# Substitutions at the interface of an antibody Fv with a MoaD/ThiS family protein

## The starting interface

The starting design was an antibody Fv modelled against a strand and a neighbouring helix of a MoaD/ThiS family protein from the Asgard group. All structures and binding effects described here came from computation, and none was measured.

Target sequence: MAQVLVKFFATIREVTGVKSIELEVGNIRELLKLLVQTYGNKFKDTVLDNDTGELKQFFSCMINGKRIELLEGYDTVLKDNDAVALFPPVGGG

Starting design: VH: QVQLQQSGPRLVRPSQTLSLTCAISGDSVSSSGVAWSWIRQSPSRGLEWLGRTYYLSRWYNDYAVSVKSRITVNPDTSRNQFTLQLNSVTPEDTALYYCARGRGRITINRFDYWGQGTLVTVSS VL: QSALTQPASVSGSPGQSITISCTGTSSVIGYMILLTWYQQHPDKAPKVLLYYITYRASGVSSRFSGSKSGNTASLTISGLQAEDQADYHCSSAAGEYTVVFGGGTKLTVL

Predicted complex (target, then binder):
């Protein structure tokens, strides 16, 4: 478990109502489950693929400015003070 | 095992400075991932967070708006403790004062260890 | 009033279930994942019961459970026992670098 700062941008921020929040989680997969439990179907339907529970196509997740696809994906181990950013598709609003 | 031990006077006159100390054992005042808070409790206002200090590459403080002009919270690494100073007290500052260890630095989460409490009366 | 609203008192009989509510206003709504419940017996400091709305702290009985619907979090105590008679407080972040408590709920076990 690591204490991380989660940042929400654009339409994702509209769903959560806050720009950032600090959470204790071990990886991105656990983070997304916690965010669904908190923000409900609005978050799930806007941000996640209903079949996989992972981000919809062209939504992105970065850890300290680096896309998770360049790391260990959703199972990337988080460290204390990591910054996790969630973005909607580029050009979308 | 983390323990917080409070000390300080129980009676303070109006207009004076309320000063309390919280000694820490089983953890360090400079530990990462935690912050050190003062919280008070009164029948009229319930639990009220006052402020905190924490270390992240340097020392930081955050204070509740209601007391920000009168409060100082200071760490003391050599004695492994932190203090509360509340200036210009009035009878409305009469309360049971707690020190507490908190989780979360940017978005405050929970207070997992508390001192024993110090009832401070502000009266002439 | 407080950004977190609790009933002043709740009562129940041994063996019953009771629920204590904690309703957030605009400053806490998006932060309510950080909502924490504390139990406080007379002359004792508060102790964490639940955090992240539903997570039980170590050693806390499964009789204590948490939930959230809309802007209202609920603490449910099933199988009420005399030792459950205490004050119950909720707290949440109210923005960055700030935390608020509800007004507290006195639970009486009849």
């Amino acid at each position: 478990m690591a204490q991380v700062l989660v940042k929400f941008f654009a339409t994702i921020r509209e769903v959560t109502g806050v720009k950032s929040i600090e959470l204790e989680v071990g990886n991105i997969r656990e983070l997304l489950k916690l965010l669904v439990q908190t923000y409900g179907n609005k978050f799930k339907d806007t941000v996640l693929d209903n079949d996989t529970g992972e981000l919809k196509q062209f939504f992105s997740c970065m850890i300290n400015g680096k896309r998770i696809e360049l790391l260990e994906g959703y199972d990337t181990v988080l460290k204390d003070n990591d910054a996790v950013a969630l973005f909607p598709p580029v050009g979308g609003g | 095992q983390v323990q917080l031990q409070q000390s300080g006077p129980r009676l303070v006159r109006p207009s004076q400075t309320l000063s309390l100390t919280c000694a820490i054992s089983g953890d360090s005042v400079s530990s990462s991932g935690v912050a050190w808070s003062w919280i008070r409790q009164s029948p009229s206002r319930g639990l009220e967070w006052l402020g905190r200090t924490y270390y992240l590459s340097r020392w930081y403080n955050d204070y509740a708006v209601s007391v920000k002009s009168r409060i100082t919270v200071n760490p003391d690494t050599s004695r492994n403790q932190f203090t509360l100073q509340l200036n210009s007290v009035t009878p409305e500052d009469t309360a049971l004062y707690y020190c507490a260890r908190g989780r979360g630095r940017i978005t405050i989460n929970r207070f997992d260890y508390w001192g024993q409490g110090t009832l401070v009366t502000v009266s002439s | 009033q407080s950004a977190l609203t609790q009933p002043a008192s709740v009562s129940g009989s041994p063996g019953q279930s009771i629920t204590i509510s904690c309703t957030g206003t605009s400053s806490v709504i998006g932060y309510m994942i950080l909502l924490t419940w504390y139990q406080q017996h007379p002359d004792k400091a508060p102790k964490v019961l639940l955090y992240y709305i539903t997570y039980r702290a170590s050693g806390v009985s499964s009789r204590f459970s948490g939930s959230k619907s809309g802007n209202t979090a609920s603490l449910t105590i099933s199988g009420l026992q005399a030792e459950d008679q205490a004050d119950y407080h909720c707290s949440s972040a109210a923005g960055e670098y700030t935390v608020v408590f509800g007004g507290g709920t006195k639970l009486t076990v009849l």

The prefixes H: and L: mark the binder's heavy and light chains, and unprefixed residues belong to the target. Numbering runs sequentially along each chain.

CDR-H3 lay along the strand, where H:R105, H:I106 and H:T107 formed backbone hydrogen bonds with E22. H:R103 and H:R110 made salt bridges with E24, which also hydrogen-bonded to L:Y52. CDR-L1 covered a largely hydrophobic patch between strand and helix, with L:Y31 against V18 and I21, L:I33 against L23, L34 and T38, and L:L34 against I21. Each candidate was built from and compared with the template, the best design up to that point.

## The CDR-L1 and CDR-H3 backbones

The candidate H:G104H/L:G30F was a far poorer predicted binder than the starting design. H:G104 had only brushed Q3 and E22, while the backbone of L:G30 had hydrogen-bonded to Y39. No reliable pose was obtained. Glycine permits tight turns and close approach, so either new ring may have distorted its loop or crowded the target.

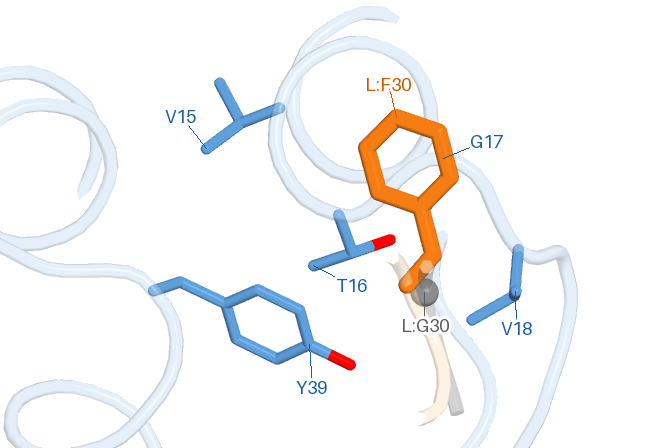
L:G30F is shown near T16, V18 and Y39, with the old side chain gray, the new one orange and target residues blue. Dashes in these pictures mark polar contacts in a single prediction; the text follows the consensus of the predictions, so the two can differ.

L:G30Q/L:L34F also underperformed in silico by a wide margin. It enlarged both the glycine beside Y39 and the leucine resting on I21, and the Fv could not be placed with confidence. Limited room under CDR-L1 was a plausible cause, although the two effects could not be separated.

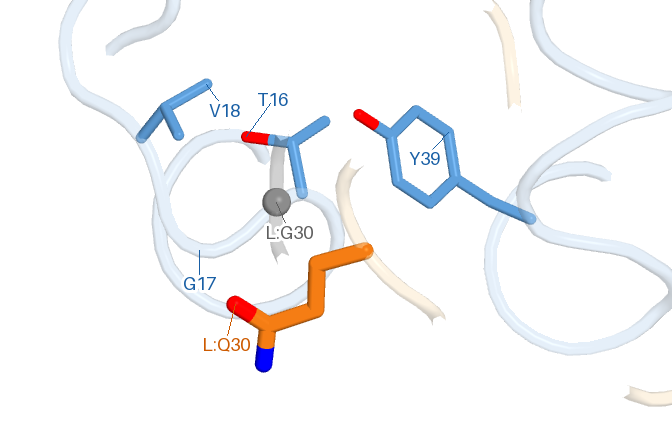
L:G30Q is shown beside T16, G17, V18 and Y39.

With H:R105N/H:N109S, the Fv was a better predicted binder and became the template. H:N105 kept the backbone bond to E22 but gave up the arginine's hydrogen bond to N81. H:S109 grazed E24, where the asparagine had made no lasting contact. The backbones of H:G33 and H:G104 gained hydrogen bonds to Q3, suggesting that the benefit lay in how the heavy-chain loops settled.

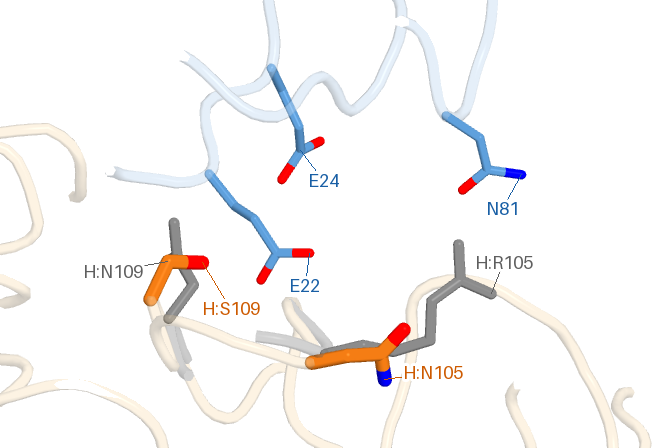
H:R105N/H:N109S is shown with E22, E24 and N81.

## The heavy-chain contacts at Q3 and E24

H:R103Y/H:G104R gave a much poorer predicted binder than the new template. Tyrosine removed the positive charge that had paired with E24, and arginine placed a long side chain on the glycine whose backbone had bonded to Q3. Either could have disrupted the interface, but the model was too uncertain to show how.

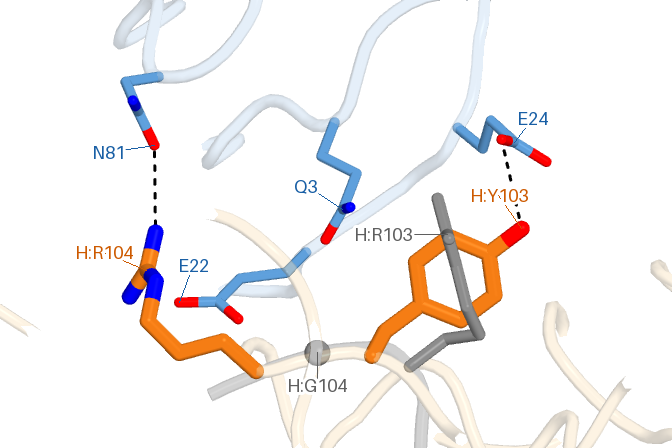
H:R103Y/H:G104R is shown among Q3, E22, E24 and N81.

The combination H:G33N/H:R103K/H:N105R/L:V99W underperformed in silico. H:N33 traded the backbone bond to Q3 for packing against it and a hydrogen bond to D80. H:R105 regained N81, and L:W99, like the valine, stayed clear of the target. H:K103 kept the positive charge but lost the E24 salt bridge, perhaps because lysine lacks the reach and paired hydrogen-bond donors of arginine. Elsewhere, CDR-L2 gained contacts with Q37 and T38, while H:G104, H:I106 and L:E96 lost theirs with Q3, L5 and S20, respectively.

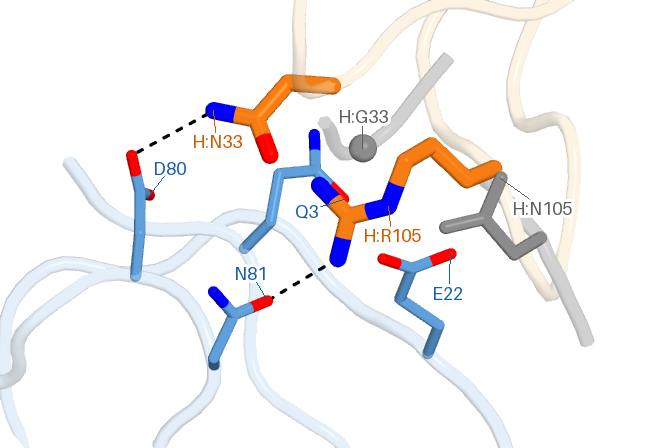
H:G33N and H:N105R are shown with Q3, E22, D80 and N81.

## The light chain against the helix

L:G30K/L:I33L was a far poorer predicted binder. In the template, L:G30 had bonded to Y39, and L:I33 had nestled among I21, L23, L34 and T38. The candidate had no dependable pose. Leucine preserved the size and hydrophobicity of isoleucine, which made the lysine the likelier cause, though the pair did not establish this.

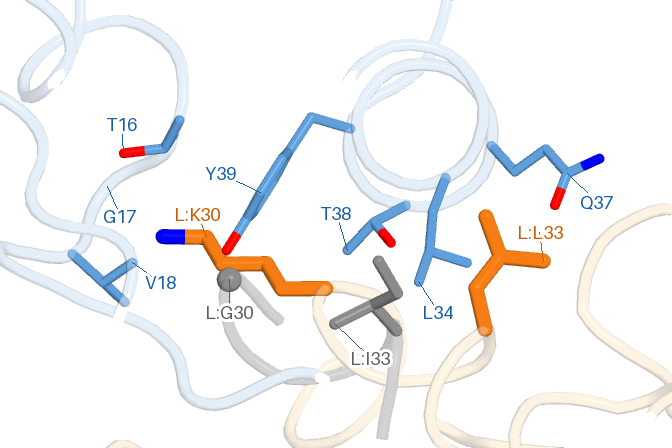
L:G30K/L:I33L is shown near V18, L34, T38 and Y39.

The pair L:G30W/L:Y52N likewise underperformed heavily in silico, leaving the template unchanged. L:Y52 had lain against L23, E24 and L34 and hydrogen-bonded to the E24 backbone, a span that asparagine was unlikely to cover. No trustworthy pose emerged. Aromatic, polar and charged replacements of L:G30 had now given the same result, which pointed to a need for glycine, although each had come with another substitution.

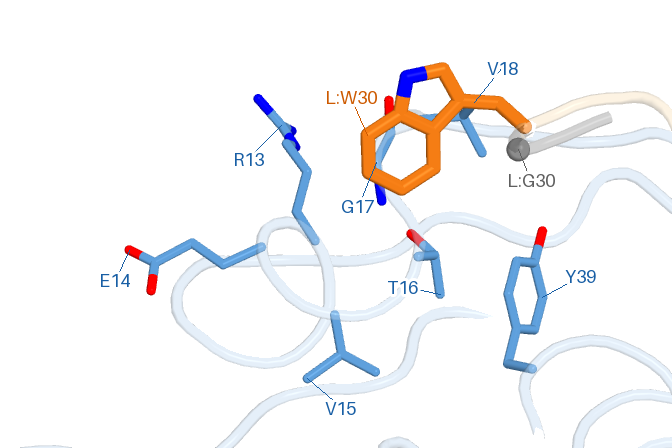
L:G30W, laid onto the template's pose, is shown beside target residues R13 to V18 and Y39.

## The strand around E22 and its flanks

H:N105R/H:T107H outperformed the template in silico and replaced it. H:R105 kept its backbone bond to E22 and added salt bridges with E22 and D80, a good charge match for this acidic surface. H:H107 retained the threonine's hydrogen bonds to E22 and its packing on I21, and also leaned on E22. H:L56 came into contact with N81. These gains apparently outweighed the loss of the H:G33 and H:G104 bonds to Q3 and of the contact between H:I106 and L5.

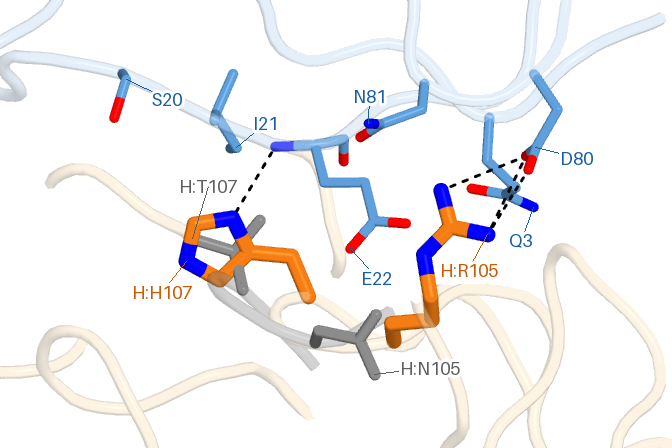
H:N105R/H:T107H is shown with I21, E22, D80 and N81.

The candidate H:G33L/H:Y60H/H:H107T/L:L34V was a better predicted binder, and all four substitutions were carried forward. Where glycine had scarcely reached Q3 and D80, H:L33 packed against both and formed a backbone hydrogen bond to Q3. H:T107 kept its packing on E22 and a hydrogen bond to that residue's backbone, but lost its own backbone bond and the I21 contact. The shorter L:V34 also left I21 and only skimmed E22. Neither H:Y60 nor H:H60 engaged the target.

Elsewhere, H:I106 returned to L5 and L:Y52 gained contacts with E24 and Q37, while the H:R105 bridge to D80 and the H:L56 contact disappeared. Leucine filling the space beside Q3 was a reasonable explanation for the gain, but its contribution was not isolated.

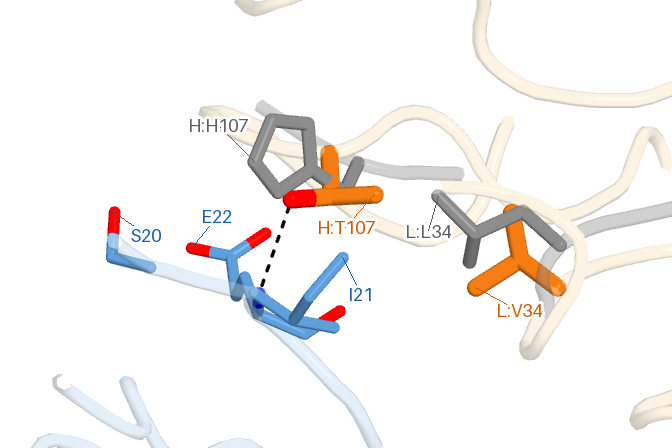
H:H107T and L:L34V are shown along S20, I21 and E22.

Against this template, H:L33N/H:R103K/L:V34L/L:V99W underperformed sharply in silico. H:N33 still touched Q3 but lacked the backbone bond and the D80 packing. L:L34 regained I21, L:W99 made no steady contact, and L:I53 came away from Q37. Once again H:K103 failed to bridge to E24, suggesting that positive charge alone was insufficient there.

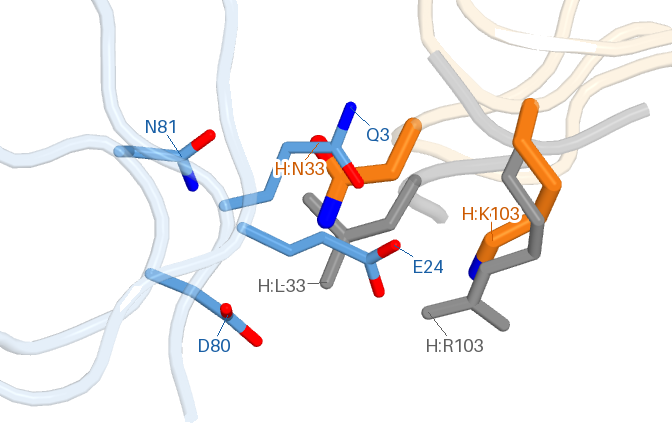
H:L33N and H:R103K are shown with Q3, E24, D80 and N81.

## E24 and the neighbouring hydrophobic patch

H:R103E/H:I106E/H:R110K/L:I53V produced a far poorer predicted binder. Both salt bridges to E24 vanished, as H:E103 brought a like charge close to it and H:K110 made no stable contact. H:E106 kept the L5 packing and the backbone bond to E22 but no longer packed on that residue. The smaller L:V53 lost Q37 and T38. Repulsion from the acidic strand probably contributed, together with the looser hold on the helix.

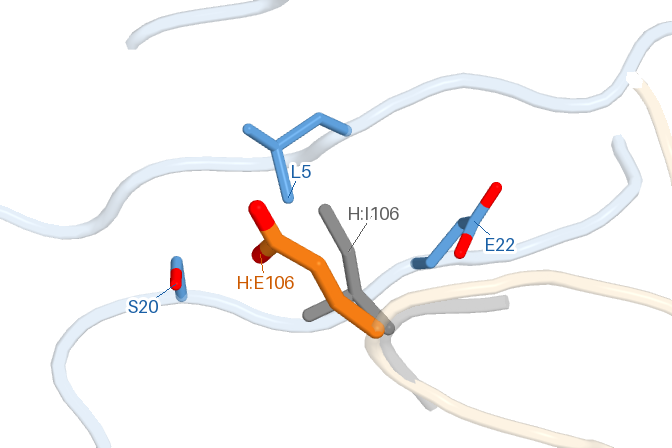
H:I106E is shown beside L5, S20 and E22.

The light-chain pair L:I33Q/L:Y52N underperformed greatly in silico. L:Q33 still lay against L23, L34 and T38 and added a hydrogen bond to T38, but it lost I21. L:N52 kept only a glancing contact with E24 in place of the tyrosine's packing and hydrogen bonds. Heavy-chain contacts with Q3 and E22 were also lost. Polar amides appeared to be poor replacements for the side chains covering this patch.

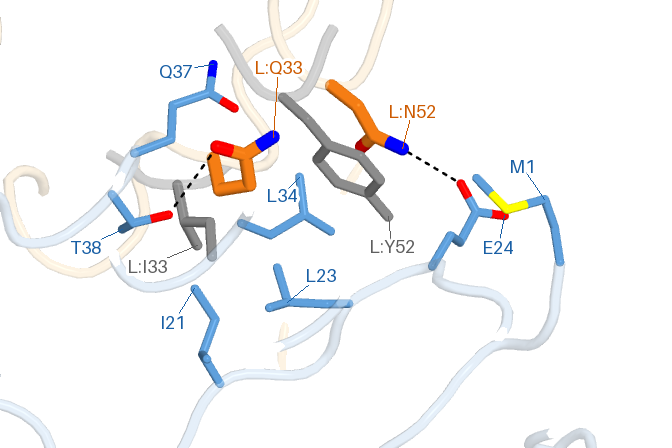
L:I33Q/L:Y52N is shown with I21, L23, E24, L34 and T38.

Introducing H:R103T/H:R105W/H:T107V/H:R110N made the Fv a much poorer predicted binder. It removed both arginines that had paired with E24, the arginine that had bonded to Q3 and N81, and the hydroxyl that had bonded to the E22 backbone. The complex could not be modelled reliably, consistent with CDR-H3 depending on these charged and polar groups.

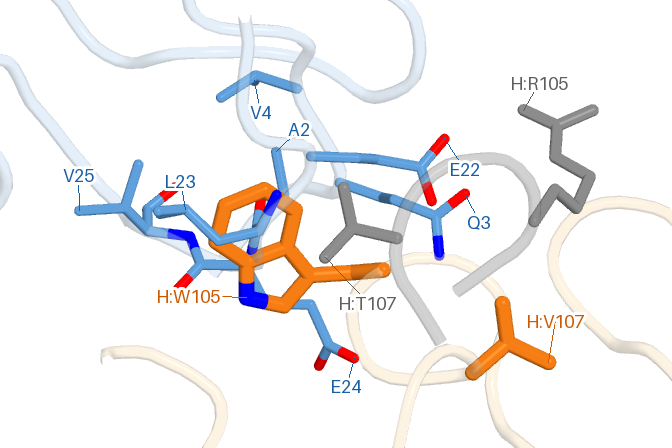
H:R105W and H:T107V, laid onto the template's pose, are shown near Q3, E22, L23 and E24.

H:I106L/L:I33L performed about as well as the template in silico and was not adopted. H:L106 kept the backbone bond and packing at E22 but lost L5. L:L33 held L23 and T38 while releasing I21 and L34, and H:T107 picked up I21. Both sites thus seemed to tolerate a differently branched aliphatic side chain, which further implicated the lysine in the earlier L:G30K/L:I33L result.

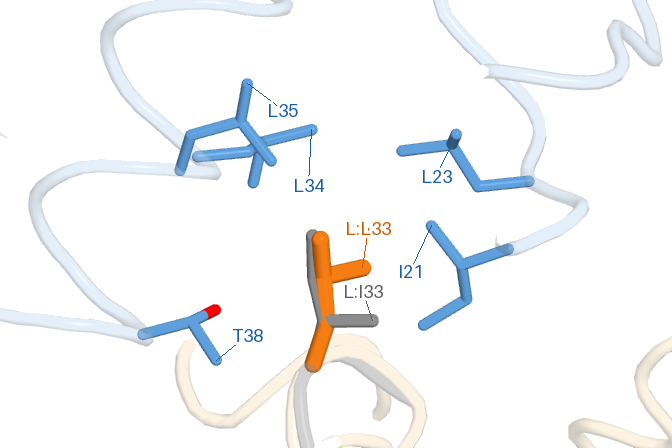
L:I33L is shown among I21, L23, L34, L35 and T38.

The candidate H:I106H/L:Y52F was a poorer predicted binder. H:H106 kept the isoleucine's contacts and added packing and a hydrogen bond at S20. L:F52 still covered L23 and E24 but, lacking the hydroxyl, lost the hydrogen bond to the E24 backbone. Its backbone bond to Q37 also went, along with helix contacts from L:I53 and L:T54. New contacts, including a salt bridge between H:R105 and E22, evidently did not compensate.

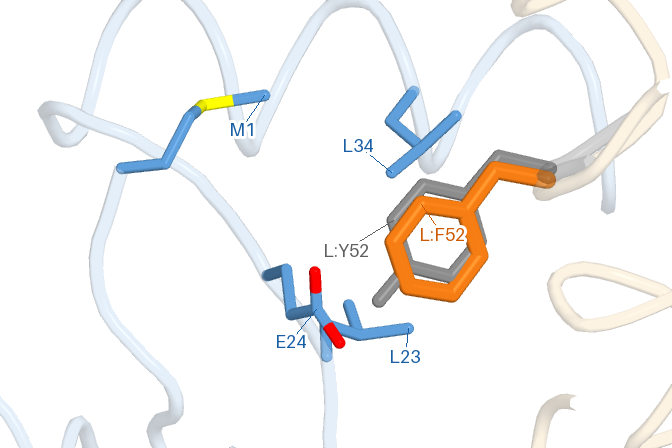
L:Y52F is shown with M1, L23, E24 and L34.

L:Y31W/L:Y52F underperformed in silico as well. L:W31 rested on V18 and I21 as the tyrosine had. L:F52 packed on L23, E24 and L34 but again lacked the bonds to E24 and Q37, while L:I53 left Q37 and H:L33 lost its bond to Q3. The decline in both phenylalanine candidates suggested a role for the tyrosine hydroxyl, although L:Y52F was never tested alone.

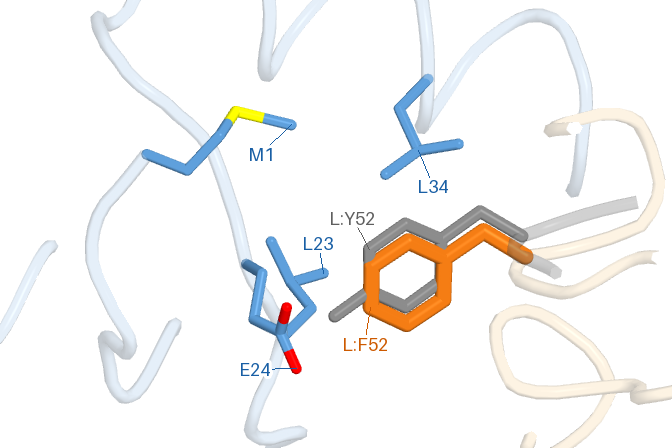
L:Y52F, from the candidate carrying L:Y31W, is shown near M1, L23, E24 and L34.

## The interface as a whole

The best design was the template that resulted from H:G33L/H:Y60H/H:H107T/L:L34V. It was a far better predicted binder than the starting design, and its interface was modelled with confidence. Because H:R105 and H:T107 had reverted, its net substitutions were H:G33L/H:Y60H/H:N109S/L:L34V.

Final design: VH: QVQLQQSGPRLVRPSQTLSLTCAISGDSVSSSLVAWSWIRQSPSRGLEWLGRTYYLSRWHNDYAVSVKSRITVNPDTSRNQFTLQLNSVTPEDTALYYCARGRGRITISRFDYWGQGTLVTVSS VL: QSALTQPASVSGSPGQSITISCTGTSSVIGYMIVLTWYQQHPDKAPKVLLYYITYRASGVSSRFSGSKSGNTASLTISGLQAEDQADYHCSSAAGEYTVVFGGGTKLTVL

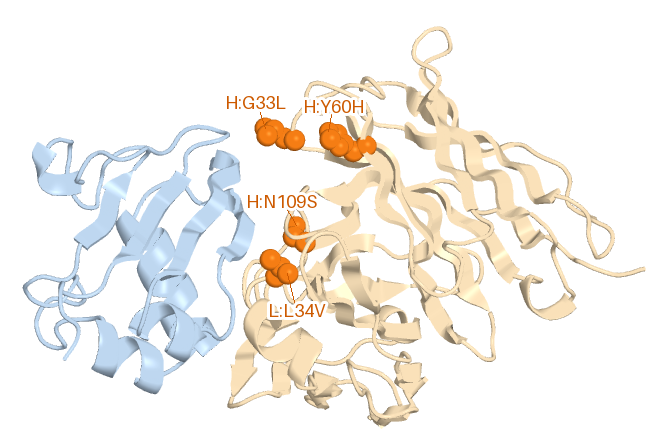
The whole final complex is shown with the target pale blue, the binder pale orange and the side chains that differ from the start as orange spheres.

Every candidate combined substitutions, so preferences at single positions remained inferences. Along the strand, the predictions favored a CDR-H3 backbone bonded to E22, with the arginines H:R103 and H:R110 paired to E24 and an aliphatic residue such as H:I106 or H:L106 between them. Improved designs carried either H:R105 or H:N105 and either H:T107 or H:H107, and the best placed H:L33 against Q3 and D80. On the light chain, they favored glycine at L:G30, the L:Y31 ring over V18 and I21, isoleucine or leucine at L:I33, and the ring and hydroxyl of L:Y52 at L23 and E24, with L:I53, L:T54 and L:Y55 lining the helix. They disfavored candidates that put larger residues in place of L:G30 or H:G104, shrank L:Y52 or removed its hydroxyl, brought negative charge to the acidic strand, or replaced the arginines facing E24, even with lysine.